Scientist: The surface this antibody Fv covers is mostly helical, with some strand and loop, and mixes aromatic side chains with charged ones. It belongs to a nucleotidyltransferase domain-containing protein from an unclassified Flavobacterium.

The target sequence is: MLQFDTNGYLTPDRNISSTLSELEQTFKINNIREDIYNLYLNYSNELKNIIGKDIKQWVDGSYVTKKNAPEDIDILTFIDYDDFEKYENELNKFFYPNSKAEYNIDAYIIVVYPNNHKKNFYYRSDYANWLTDFSKDFKTNTKKGFLEIVI

The starting heavy chain (HC) and light chain (LC), each numbered sequentially, are: VH: EVQLVESGGGLVKPGGSLRLSCAASGFTVSINEMNWVRQAPGKGLEWVGRIRSMSLFKPTDYAAPVKGRFTISRDDSKNTLYLQMNSLKSEDTAVYYCTTFNPRRSKRRLKNYWGQGTLVTVSS VL: QSVLTQPPSVSGAPGQRVTISCTGSSSNIKPGYDVYWYQQLPGTAPKLIIYGDNERPSGVPDRFSASKSGPSASLAITGLQAEDEADYYCQSLDSYSLGSMVFGTGTKVTVL

Modelled complex:
């Protein structure tokens, strides 16, 4: 069961292991939230069809708060570097800003490099930057959690 | 307080080279998308190029008129962005600005800072 | 080589409303692609006054507003003041380069 603080933010202030079912049951509770959820599903299903395997996402934004009329959902999808190289042309529409134009969500991609890869340092730097960005409300700097889901 | 300070502008002959620097304080160059924008005297703003995350296969992009002649780099230890300009032409004469622009973050949080600019004059 | 087209100049008396159009050329302004607006006072760097199509940074007066319709965007300045005399640029994103900047041709606003 997901936990919220007194501000209506997820707690603890980090990536919280969750499932697509838990996301739906917890947050798809009204018409506005259903519309956003369907945009997220369309993006995520099309992306998974290209990659052809389970993919990890971070789900953030006002959608994963107690706000009645959330303004946004923010999605970070982790794509292995060899898949990124293989599907680079097909993936262009899944990067921001194209993701916003095609799917009407604020969706991003992080390219994952393993420990023994020469670019692993850049992945670790990007990871730290995204973790910091997702762990705070951008307006108030209040610390908050966000969901980590495998789809 | 965020500051971007360009330097290295000056007078150079056609075919010459020049390196511009953009020293940053109050934010970190290595984790932000950084851009060079130029403005010829009495003319409009023209995008020159950018540097994004080095995790990408192609982290730099350049405008067509400068591609192959200009190179953007950064030095994390000095928190400084560079523009190496080679094979300079008279049409490269402009004030050169460094600026932050991160479209993935602009909607949610304003991070748009500009330096004061540095003048490059390419003349015989 | 993409550029956004703006009128070279507009003018108005103090207190009047002026508008500045911004139209895509070979790369059109599209739904989902944000439009940004900059004010440039003489001898200074540009300053962002509109982002996210119609959002204002802190400190920008509400007499500045923007809209987007089809392949065009528009900046409106109401209650025109002498200090609004400046050059104004629209800016969009380029989908082929994953969001690099594309500037408009610029508009000089003159306060009569």
């Amino acid at each position: 069961m997901l936990q919220f603080d007194t501000n209506g933010y997820l707690t603890p202030d980090r990536n919280i292991s969750s499932t697509l079912s838990e996301l739906e049951q917890t947050f798809k509770i009204n018409n506005i939230r259903e519309d956003i959820y369907n945009l997220y599903l369309n993006y995520s299903n099309e992306l998974k069809n290209i990659i052809g395997k389970d993919i990890k996402q971070w789900v953030d934004g006002s959608y994963v708060t107690k706000k009645n009329a959330p303004e946004d959902i923010d999605i970070l999808t982790f794509i292995d570097y060899d898949d990124f190289e293989k599907y680079e042309n097909e993936l262009n529409k899944f990067f921001y800003p194209n993701s916003k134009a095609e799917y009407n969500i604020d969706a991003y991609i992080i390219v994952v490099y393993p420990n023994n890869h020469k670019k692993n340092f850049y992945y670790r730097s990007d990871y730290a930057n995204w973790l910091t960005d997702f762990s705070k409300d951008f307006k108030t700097n209040t610390k908050k959690g966000f969901l980590e889901i495998v789809i | 307080e965020v500051q971007l300070v360009e330097s290295g502008g000056g007078l150079v002959k056609p075919g010459g080279s020049l390196r511009l620097s953009c020293a940053a304080s109050g934010f970190t160059v290595s984790i932000n998308e950084m851009n060079w924008v130029r403005q010829a005297p009495g003319k409009g703003l023209e995008w020159v190029g950018r540097i994004r995350s080095m995790s990408l296969f192609k982290p730099t992009d350049y405008a067509a008129p400068v591609k192959g002649r200009f190179t953007i780099s950064r030095d994390d230890s000095k928190n400084t962005l560079y523009l190496q300009m080679n094979s300079l032409k008279s049409e490269d004469t402009a004030v050169y600005y460094c600026t932050t622009f991160n479209p993935r973050r602009s909607k949610r949080r304003l991070k748009n800072y500009w330096g004061q600019g540095t003048l490059v004059t390419v003349s015989s | 080589q993409s550029v956004l087209t703006q009128p070279p100049s507009v003018s108005g008396a103090p207190g009047q409303r002026v508008t500045i159009s911004c139209t895509g050329s070979s790369s059109n302004i599209k739904p989902g692609y944000d439009v940004y607006w900059y004010q440039q006072l003489p001898g200074t760097a540009p300053k962002l006054i509109i982002y996210g199509d119609n959002e204002r940074p802190s400190g920008v007066p509400d007499r500045f507003s923007a809209s987007k319709s089809g392949p065009s965007a528009s900046l409106a300045i109401t209650g025109l003041q002498a200090e609004d005399e400046a050059d104004y640029y629209c800016q969009s994103l380029d989908s082929y380069s994953l969001g690099s900047m594309v500037f408009g041709t610029g508009t000089k606003v003159t306060v009569l």

Colleague: Every structure and outcome here is a prediction from modeled complexes, with nothing measured. We compare each design with the template, the best design so far.

Scientist: Take HC p.Lys58Ser, in CDR-H2. The lysine has no lasting contact with the target. What happens?

Colleague: The design ranks lower, so the lysine stays. Serine finds no partner either. HC Ile31 reaches target Tyr122, while HC Ser53 loses its hydrogen bond to target Asp126. These changes don't clearly explain the drop.

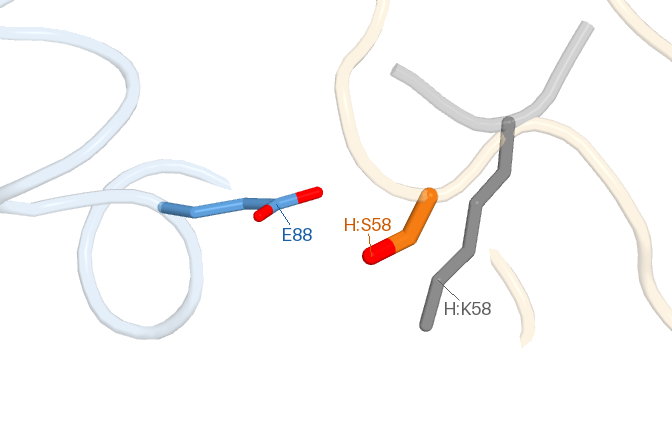
HC p.Lys58Ser near target Glu88, with the old side chain gray, the new one orange and the target blue. Only one of the repeated predictions is pictured each time, with dashes for its possible hydrogen bonds; the text goes by what most predictions agree on, which may be fewer bonds.

Scientist: What about HC p.Ser55Thr with HC p.Arg109Asn? Ser55 hydrogen-bonds to target Asp126 and makes a backbone hydrogen bond with Tyr113. Arg109 rests against target Phe138.

Colleague: Computed binding goes up, and this becomes the template. Thr55 keeps those bonds and nestles among target Tyr113, Tyr122 and Tyr123, while Asn109 still meets Phe138. Threonine's extra methyl plausibly fills space between the rings, though neither replacement is isolated.

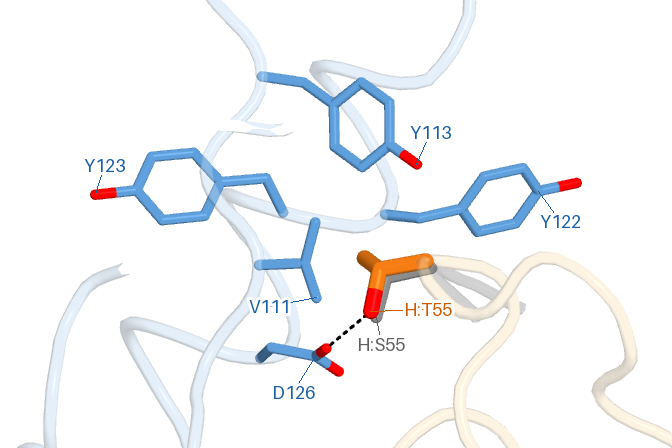
HC p.Ser55Thr among target Tyr113, Tyr122, Tyr123 and Asp126.

Scientist: And HC p.Met54Val, where the methionine lies against target Tyr122?

Colleague: It scores below the template and is dropped. Valine still touches Tyr122 and adds a backbone hydrogen bond with target Lys119, but HC Ser53 and Thr55 lose their bonds to target Asp126. The branched side chain may reseat the loop, at a cost in this setting.

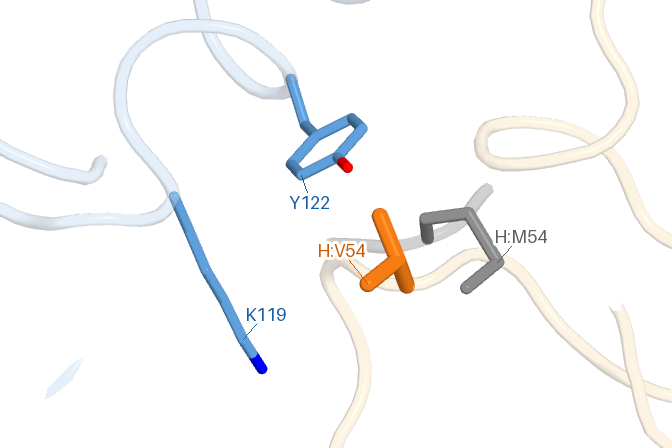
HC p.Met54Val beside target Lys119 and Tyr122.

Scientist: In CDR-L1, LC Gly32 only grazes target Lys100 and Ala101. How does LC p.Gly32Gln fare?

Colleague: It is a poorer predicted binder, so glycine remains. Glutamine does lie against Lys100, which leaves the decline unexplained by the contacts. Touching more of the target need not help.

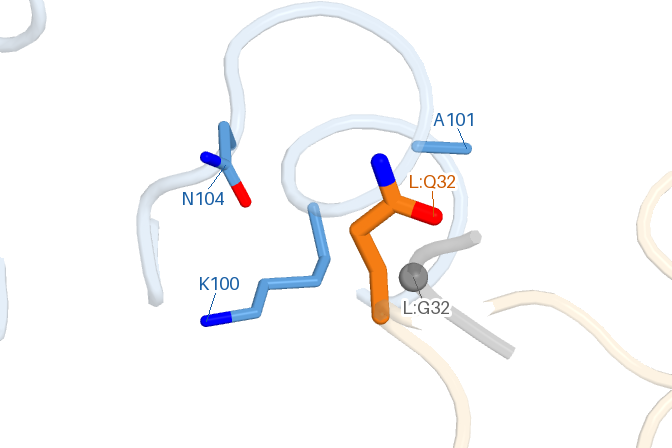
LC p.Gly32Gln near target Lys100, Ala101 and Asn104.

Scientist: In CDR-L3, LC Leu93 sits against target Pro97. What does LC p.Leu93Phe do?

Colleague: It is predicted to stabilize the complex and joins the template. Phenylalanine meets the same proline, and a flat aromatic face probably suits that ring better than leucine does. Elsewhere, HC Leu56 reaches target Phe95, and HC Ser30 and Asp76 reach Tyr122. The gain comes despite lost hydrogen bonds to target Asp126 and a lost salt bridge to Asp133.

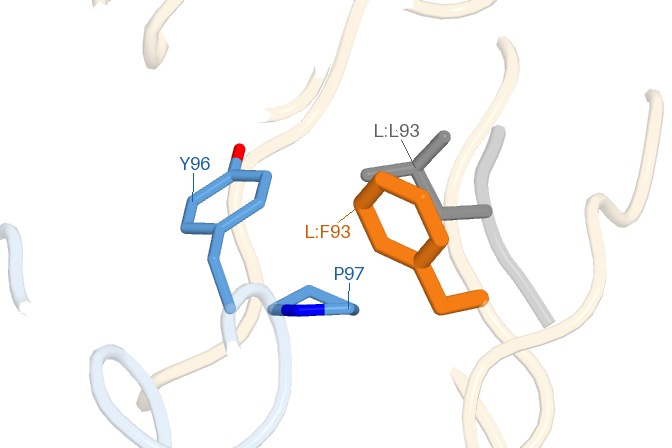
LC p.Leu93Phe beside target Tyr96 and Pro97.

Scientist: Consider LC p.Asp34Gly with LC p.Phe93Gly. Asp34 touches and hydrogen-bonds to target Tyr96 and forms a salt bridge with Lys100, although it lies near the like-charged Asp106. Phe93 covers target Pro97.

Colleague: This ranks far lower, and the template stands. Neither glycine holds on to the target, the binder shifts position, and HC Phe101 and LC Tyr36 lose target Tyr96. Stripping both side chains probably removes an anchor, but their shares can't be separated.

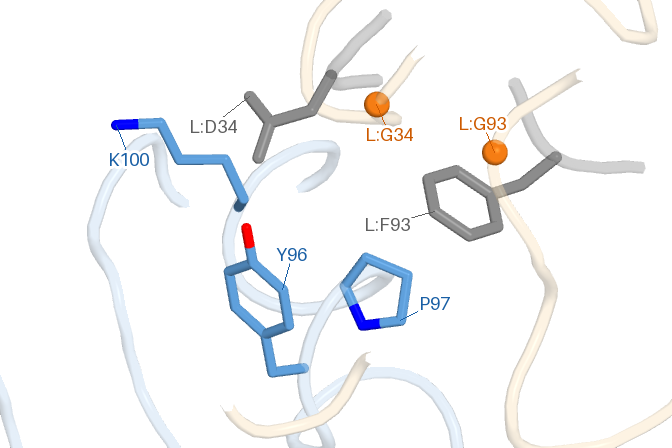
LC p.Asp34Gly and LC p.Phe93Gly near target Tyr96, Pro97 and Lys100.

Scientist: How about HC p.Leu56Tyr with LC p.Tyr36Gly? Leu56 contacts target Phe84 and Phe95, and Tyr36 hydrogen-bonds to target Tyr96.

Colleague: Computed binding goes down sharply, so neither is kept. Tyr56 retains Phe95 but loses Phe84, and Gly36 has no stable contact. A hydroxyl may sit badly in that greasy patch, or removing the LC ring may leave a gap, or both.

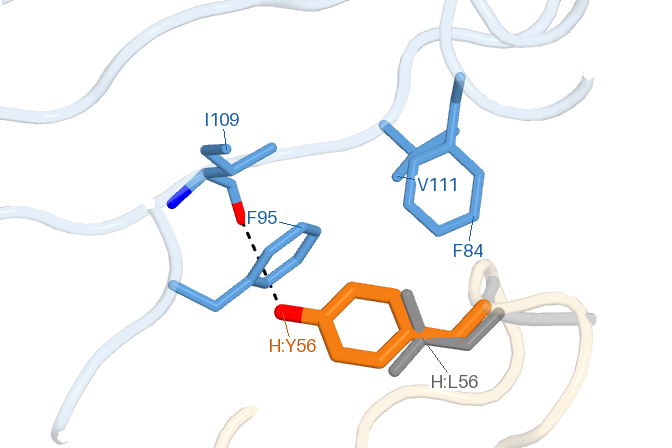
HC p.Leu56Tyr among target Phe84, Phe95, Ile109 and Val111.

Scientist: HC Arg104, in CDR-H3, leans on target Trp130, and LC Gly32 skims target Lys100 and Ala101. What of HC p.Arg104Leu with LC p.Gly32Asn?

Colleague: The design ranks level with the template, which is unchanged. Leu104 only brushes target Tyr108 and Trp130, while Asn32 and LC Lys30 settle against Ala101. Either the arginine contributes little or the LC contacts offset its loss.

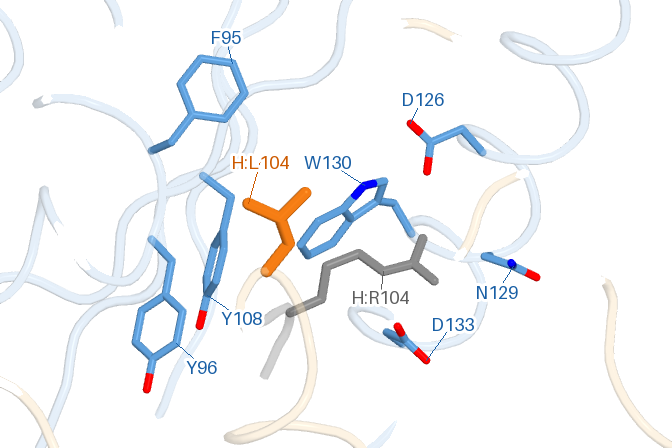
HC p.Arg104Leu near target Tyr108, Asp126 and Trp130.

Scientist: Suppose we remove hydroxyls, with LC p.Tyr36Phe and LC p.Tyr51Phe. Tyr36 hydrogen-bonds to target Tyr96, and framework Tyr51 hardly reaches target Phe138.

Colleague: Computed binding holds about steady, and the template keeps its tyrosines. Phe36 just grazes Tyr96, and Phe51 has no lasting contact. The hydrogen bond seems dispensable, so if Gly36 contributes to the earlier fall, the missing ring is the likelier cause.

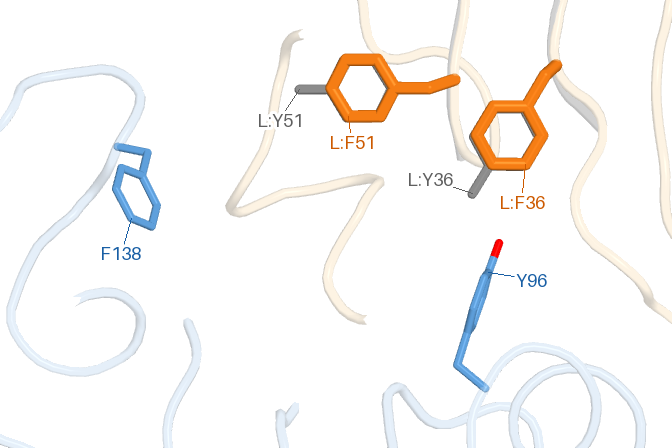
LC p.Tyr36Phe and LC p.Tyr51Phe with target Tyr96 and Phe138.

Scientist: And HC p.Ile31Val with LC p.Gly99Pro? Ile31, in CDR-H1, lies across target Tyr122, Ser125 and Asp126. Gly99 sits at the fringe of target Pro97 and Asn98.

Colleague: It scores about the same and isn't adopted. Valine keeps isoleucine's partners, and proline presses against Pro97 and Asn98. CDR-H3 trades contacts with target Tyr96 and Trp130 for Phe95 and Asp133, so gains and losses may cancel.

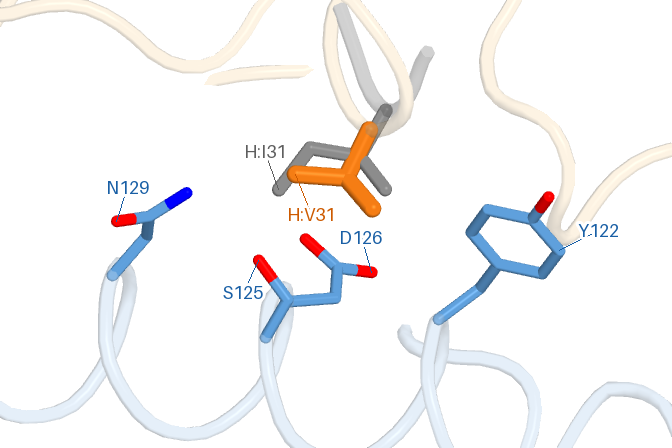
HC p.Ile31Val beside target Tyr122, Ser125 and Asp126.

Scientist: What about HC p.Ile31Phe with HC p.Asn109Arg? Ile31 has those same partners, while Asn109 touches target Phe138 and hydrogen-bonds to Asp133.

Colleague: The ranking hardly moves, and the template stays. Phe31 contacts Tyr122 and Ser125, while Arg109 loses the bond and only skims Phe138. Position 31 appears tolerant of size. The harmless return of arginine also hints that Thr55 supplies the earlier gain, though Phe31 clouds the comparison.

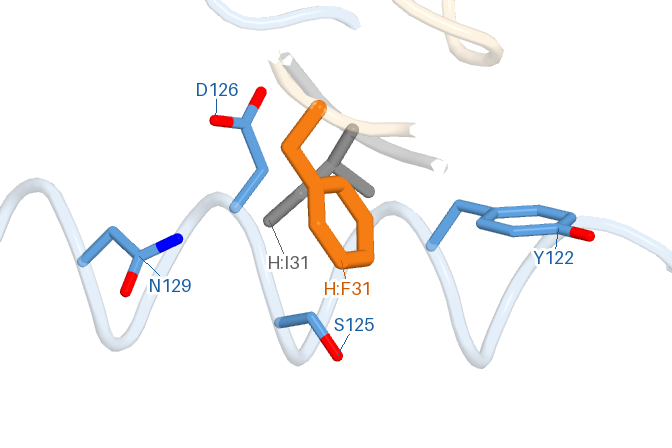
HC p.Ile31Phe beside target Tyr122, Ser125 and Asp126.

Scientist: HC Leu56 rests against target Phe84 and Phe95. How does HC p.Leu56Phe do alone?

Colleague: It is neither a better nor a poorer predicted binder, so leucine stays. Phenylalanine keeps both partners, and HC Phe57 gains a backbone hydrogen bond with target Glu88. The patch apparently accepts either nonpolar side chain, so ring size alone is unlikely to explain the design carrying Tyr56.

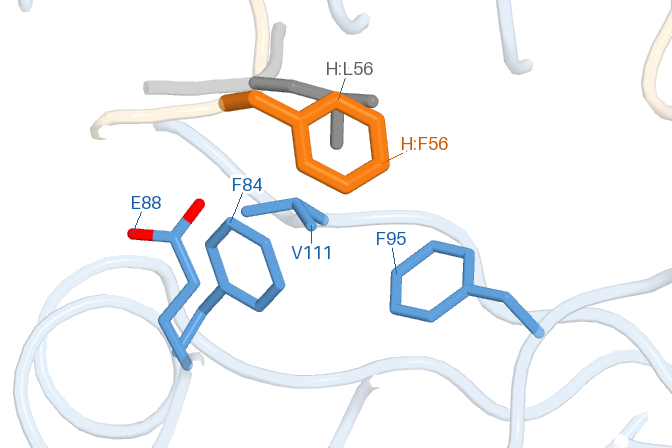
HC p.Leu56Phe among target Phe84, Glu88, Phe95 and Val111.

Scientist: Take HC p.Met54Val together with LC p.Pro31Ala. Met54 now has a backbone hydrogen bond with target Lys119 besides touching Tyr122. Pro31 makes no consistent contact.

Colleague: The pair scores above the template and takes its place. Valine preserves methionine's contacts, and alanine lightly touches target Ala101. New hydrogen bonds link HC Phe57 to target Glu88, HC Lys58 to Asn89 and LC Leu98 to Asn98. Valine alone ranks lower on the earlier template, so the difference may come from alanine relaxing CDR-L1, from LC Phe93 now being present, or from the combination.

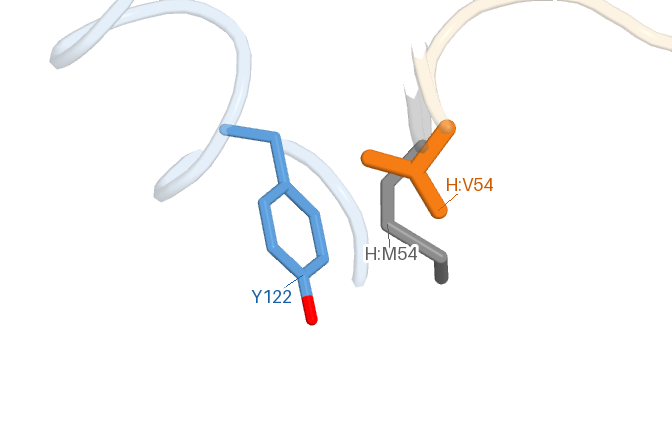
HC p.Met54Val beside target Tyr122.

Scientist: What happens with HC p.Ser30His and LC p.Phe93Leu? Ser30 touches target Tyr122, and Phe93 covers target Pro97.

Colleague: They are predicted to destabilize the complex greatly, and both are discarded. Each new residue keeps its partner, but HC Lys58 loses target Asn89, and LC Asp34 no longer lies against Tyr96. Leucine is the natural suspect, since it undoes an isolated gain, though histidine may contribute.

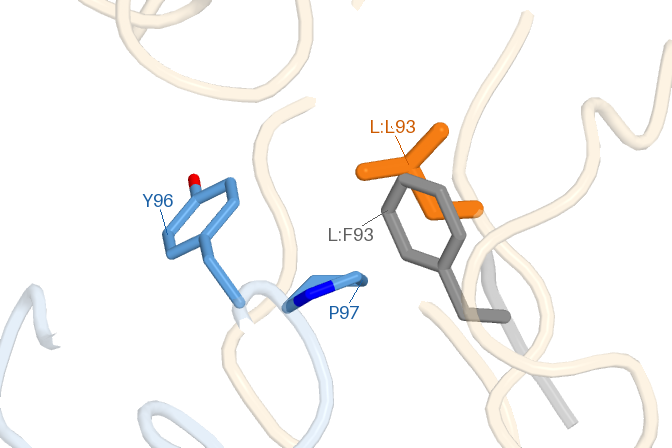
LC p.Phe93Leu beside target Tyr96 and Pro97.

Scientist: And LC p.Phe93Leu with LC p.Gly99Ala? Phe93 sits on target Pro97, and Gly99 now forms a backbone hydrogen bond with target Asn98.

Colleague: This scores far below the template and is set aside. Leucine still reaches Pro97, but alanine loses the bond. HC hydrogen bonds to target Glu88 and Asn89 go too, suggesting that changes in CDR-L3 affect how the whole Fv sits.

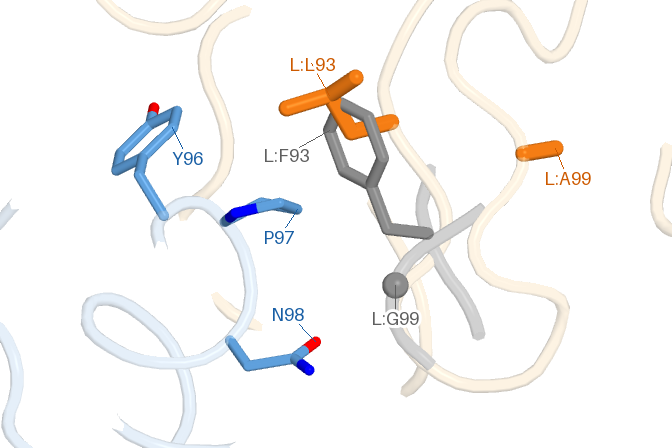
LC p.Phe93Leu and LC p.Gly99Ala near target Tyr96, Pro97 and Asn98.

Scientist: How about HC p.Leu56Ser with LC p.Phe93Leu? The old residues contact target Phe84 and Phe95, and target Pro97, respectively.

Colleague: It is a much poorer predicted binder, so the template holds. Leu93 keeps Pro97, but serine, small and polar, leaves both phenylalanines. The bonds to target Glu88 and Asn89 vanish again. Serine's own cost is uncertain, because every design restoring Leu93 falls steeply, which points to the missing aromatic ring.

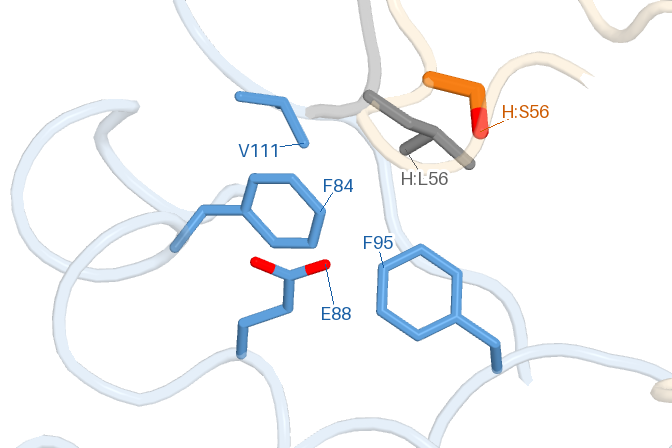
HC p.Leu56Ser near target Phe84, Glu88, Phe95 and Val111.

Scientist: Consider HC p.Ser30Arg with HC p.Ile31Leu. Both old residues touch target Tyr122, and Ile31 also meets Ser125.

Colleague: Computed binding is essentially unchanged, and neither is carried forward. Arg30 stays on Tyr122, while Leu31 contacts Ser125 and target Asp126. This edge seems to accommodate varied side chains without rewarding them.

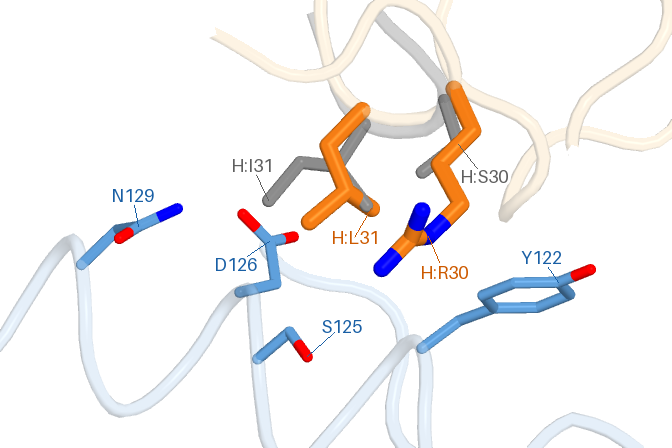
HC p.Ile31Leu and HC p.Ser30Arg near target Tyr122, Ser125 and Asp126.

Scientist: Which design is best overall?

Colleague: The one carrying HC p.Met54Val, p.Ser55Thr and p.Arg109Asn with LC p.Pro31Ala and p.Leu93Phe. It ranks far higher than the start, and its interface is predicted with confidence.

Its sequences are: VH: EVQLVESGGGLVKPGGSLRLSCAASGFTVSINEMNWVRQAPGKGLEWVGRIRSVTLFKPTDYAAPVKGRFTISRDDSKNTLYLQMNSLKSEDTAVYYCTTFNPRRSKRNLKNYWGQGTLVTVSS VL: QSVLTQPPSVSGAPGQRVTISCTGSSSNIKAGYDVYWYQQLPGTAPKLIIYGDNERPSGVPDRFSASKSGPSASLAITGLQAEDEADYYCQSFDSYSLGSMVFGTGTKVTVL

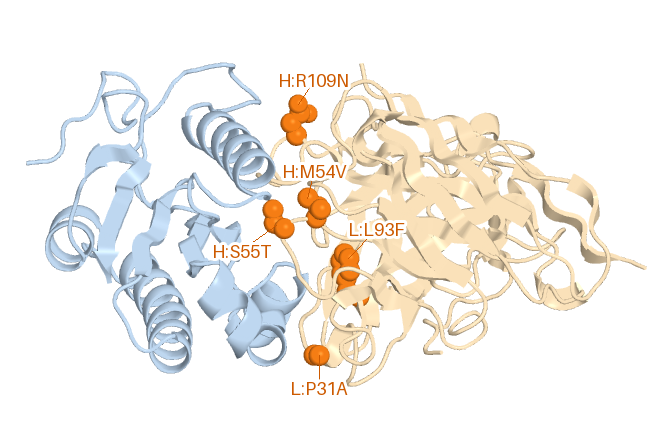
The whole final complex, with the target pale blue, the binder pale orange and side chains that differ from the start as orange spheres.

Scientist: So what does this target want from a binder?

Colleague: Most clearly, the predictions favor phenylalanine at LC 93, against target Pro97. Nearby, the best design uses LC Asp34 to engage target Tyr96 and Lys100, LC Tyr33 to cover Pro97 and Asn98, and a ring at LC 36 whose hydroxyl seems optional.

In CDR-H2, they favor threonine at 55 between target Tyr113 and Tyr122, leucine or phenylalanine at 56 against Phe84 and Phe95, and lysine at 58, by Glu88 and Asn89. HC Val54 is supported only alongside LC Ala31 and Phe93. HC 31 accepts a range of hydrophobic side chains.

The predictions argue against leucine at LC 93, glutamine at LC 32 and serine at HC 58. Glycine at LC 34, 36 or 93 and hydroxyl-bearing residues at HC 56 also look best avoided, though that evidence comes only from paired replacements.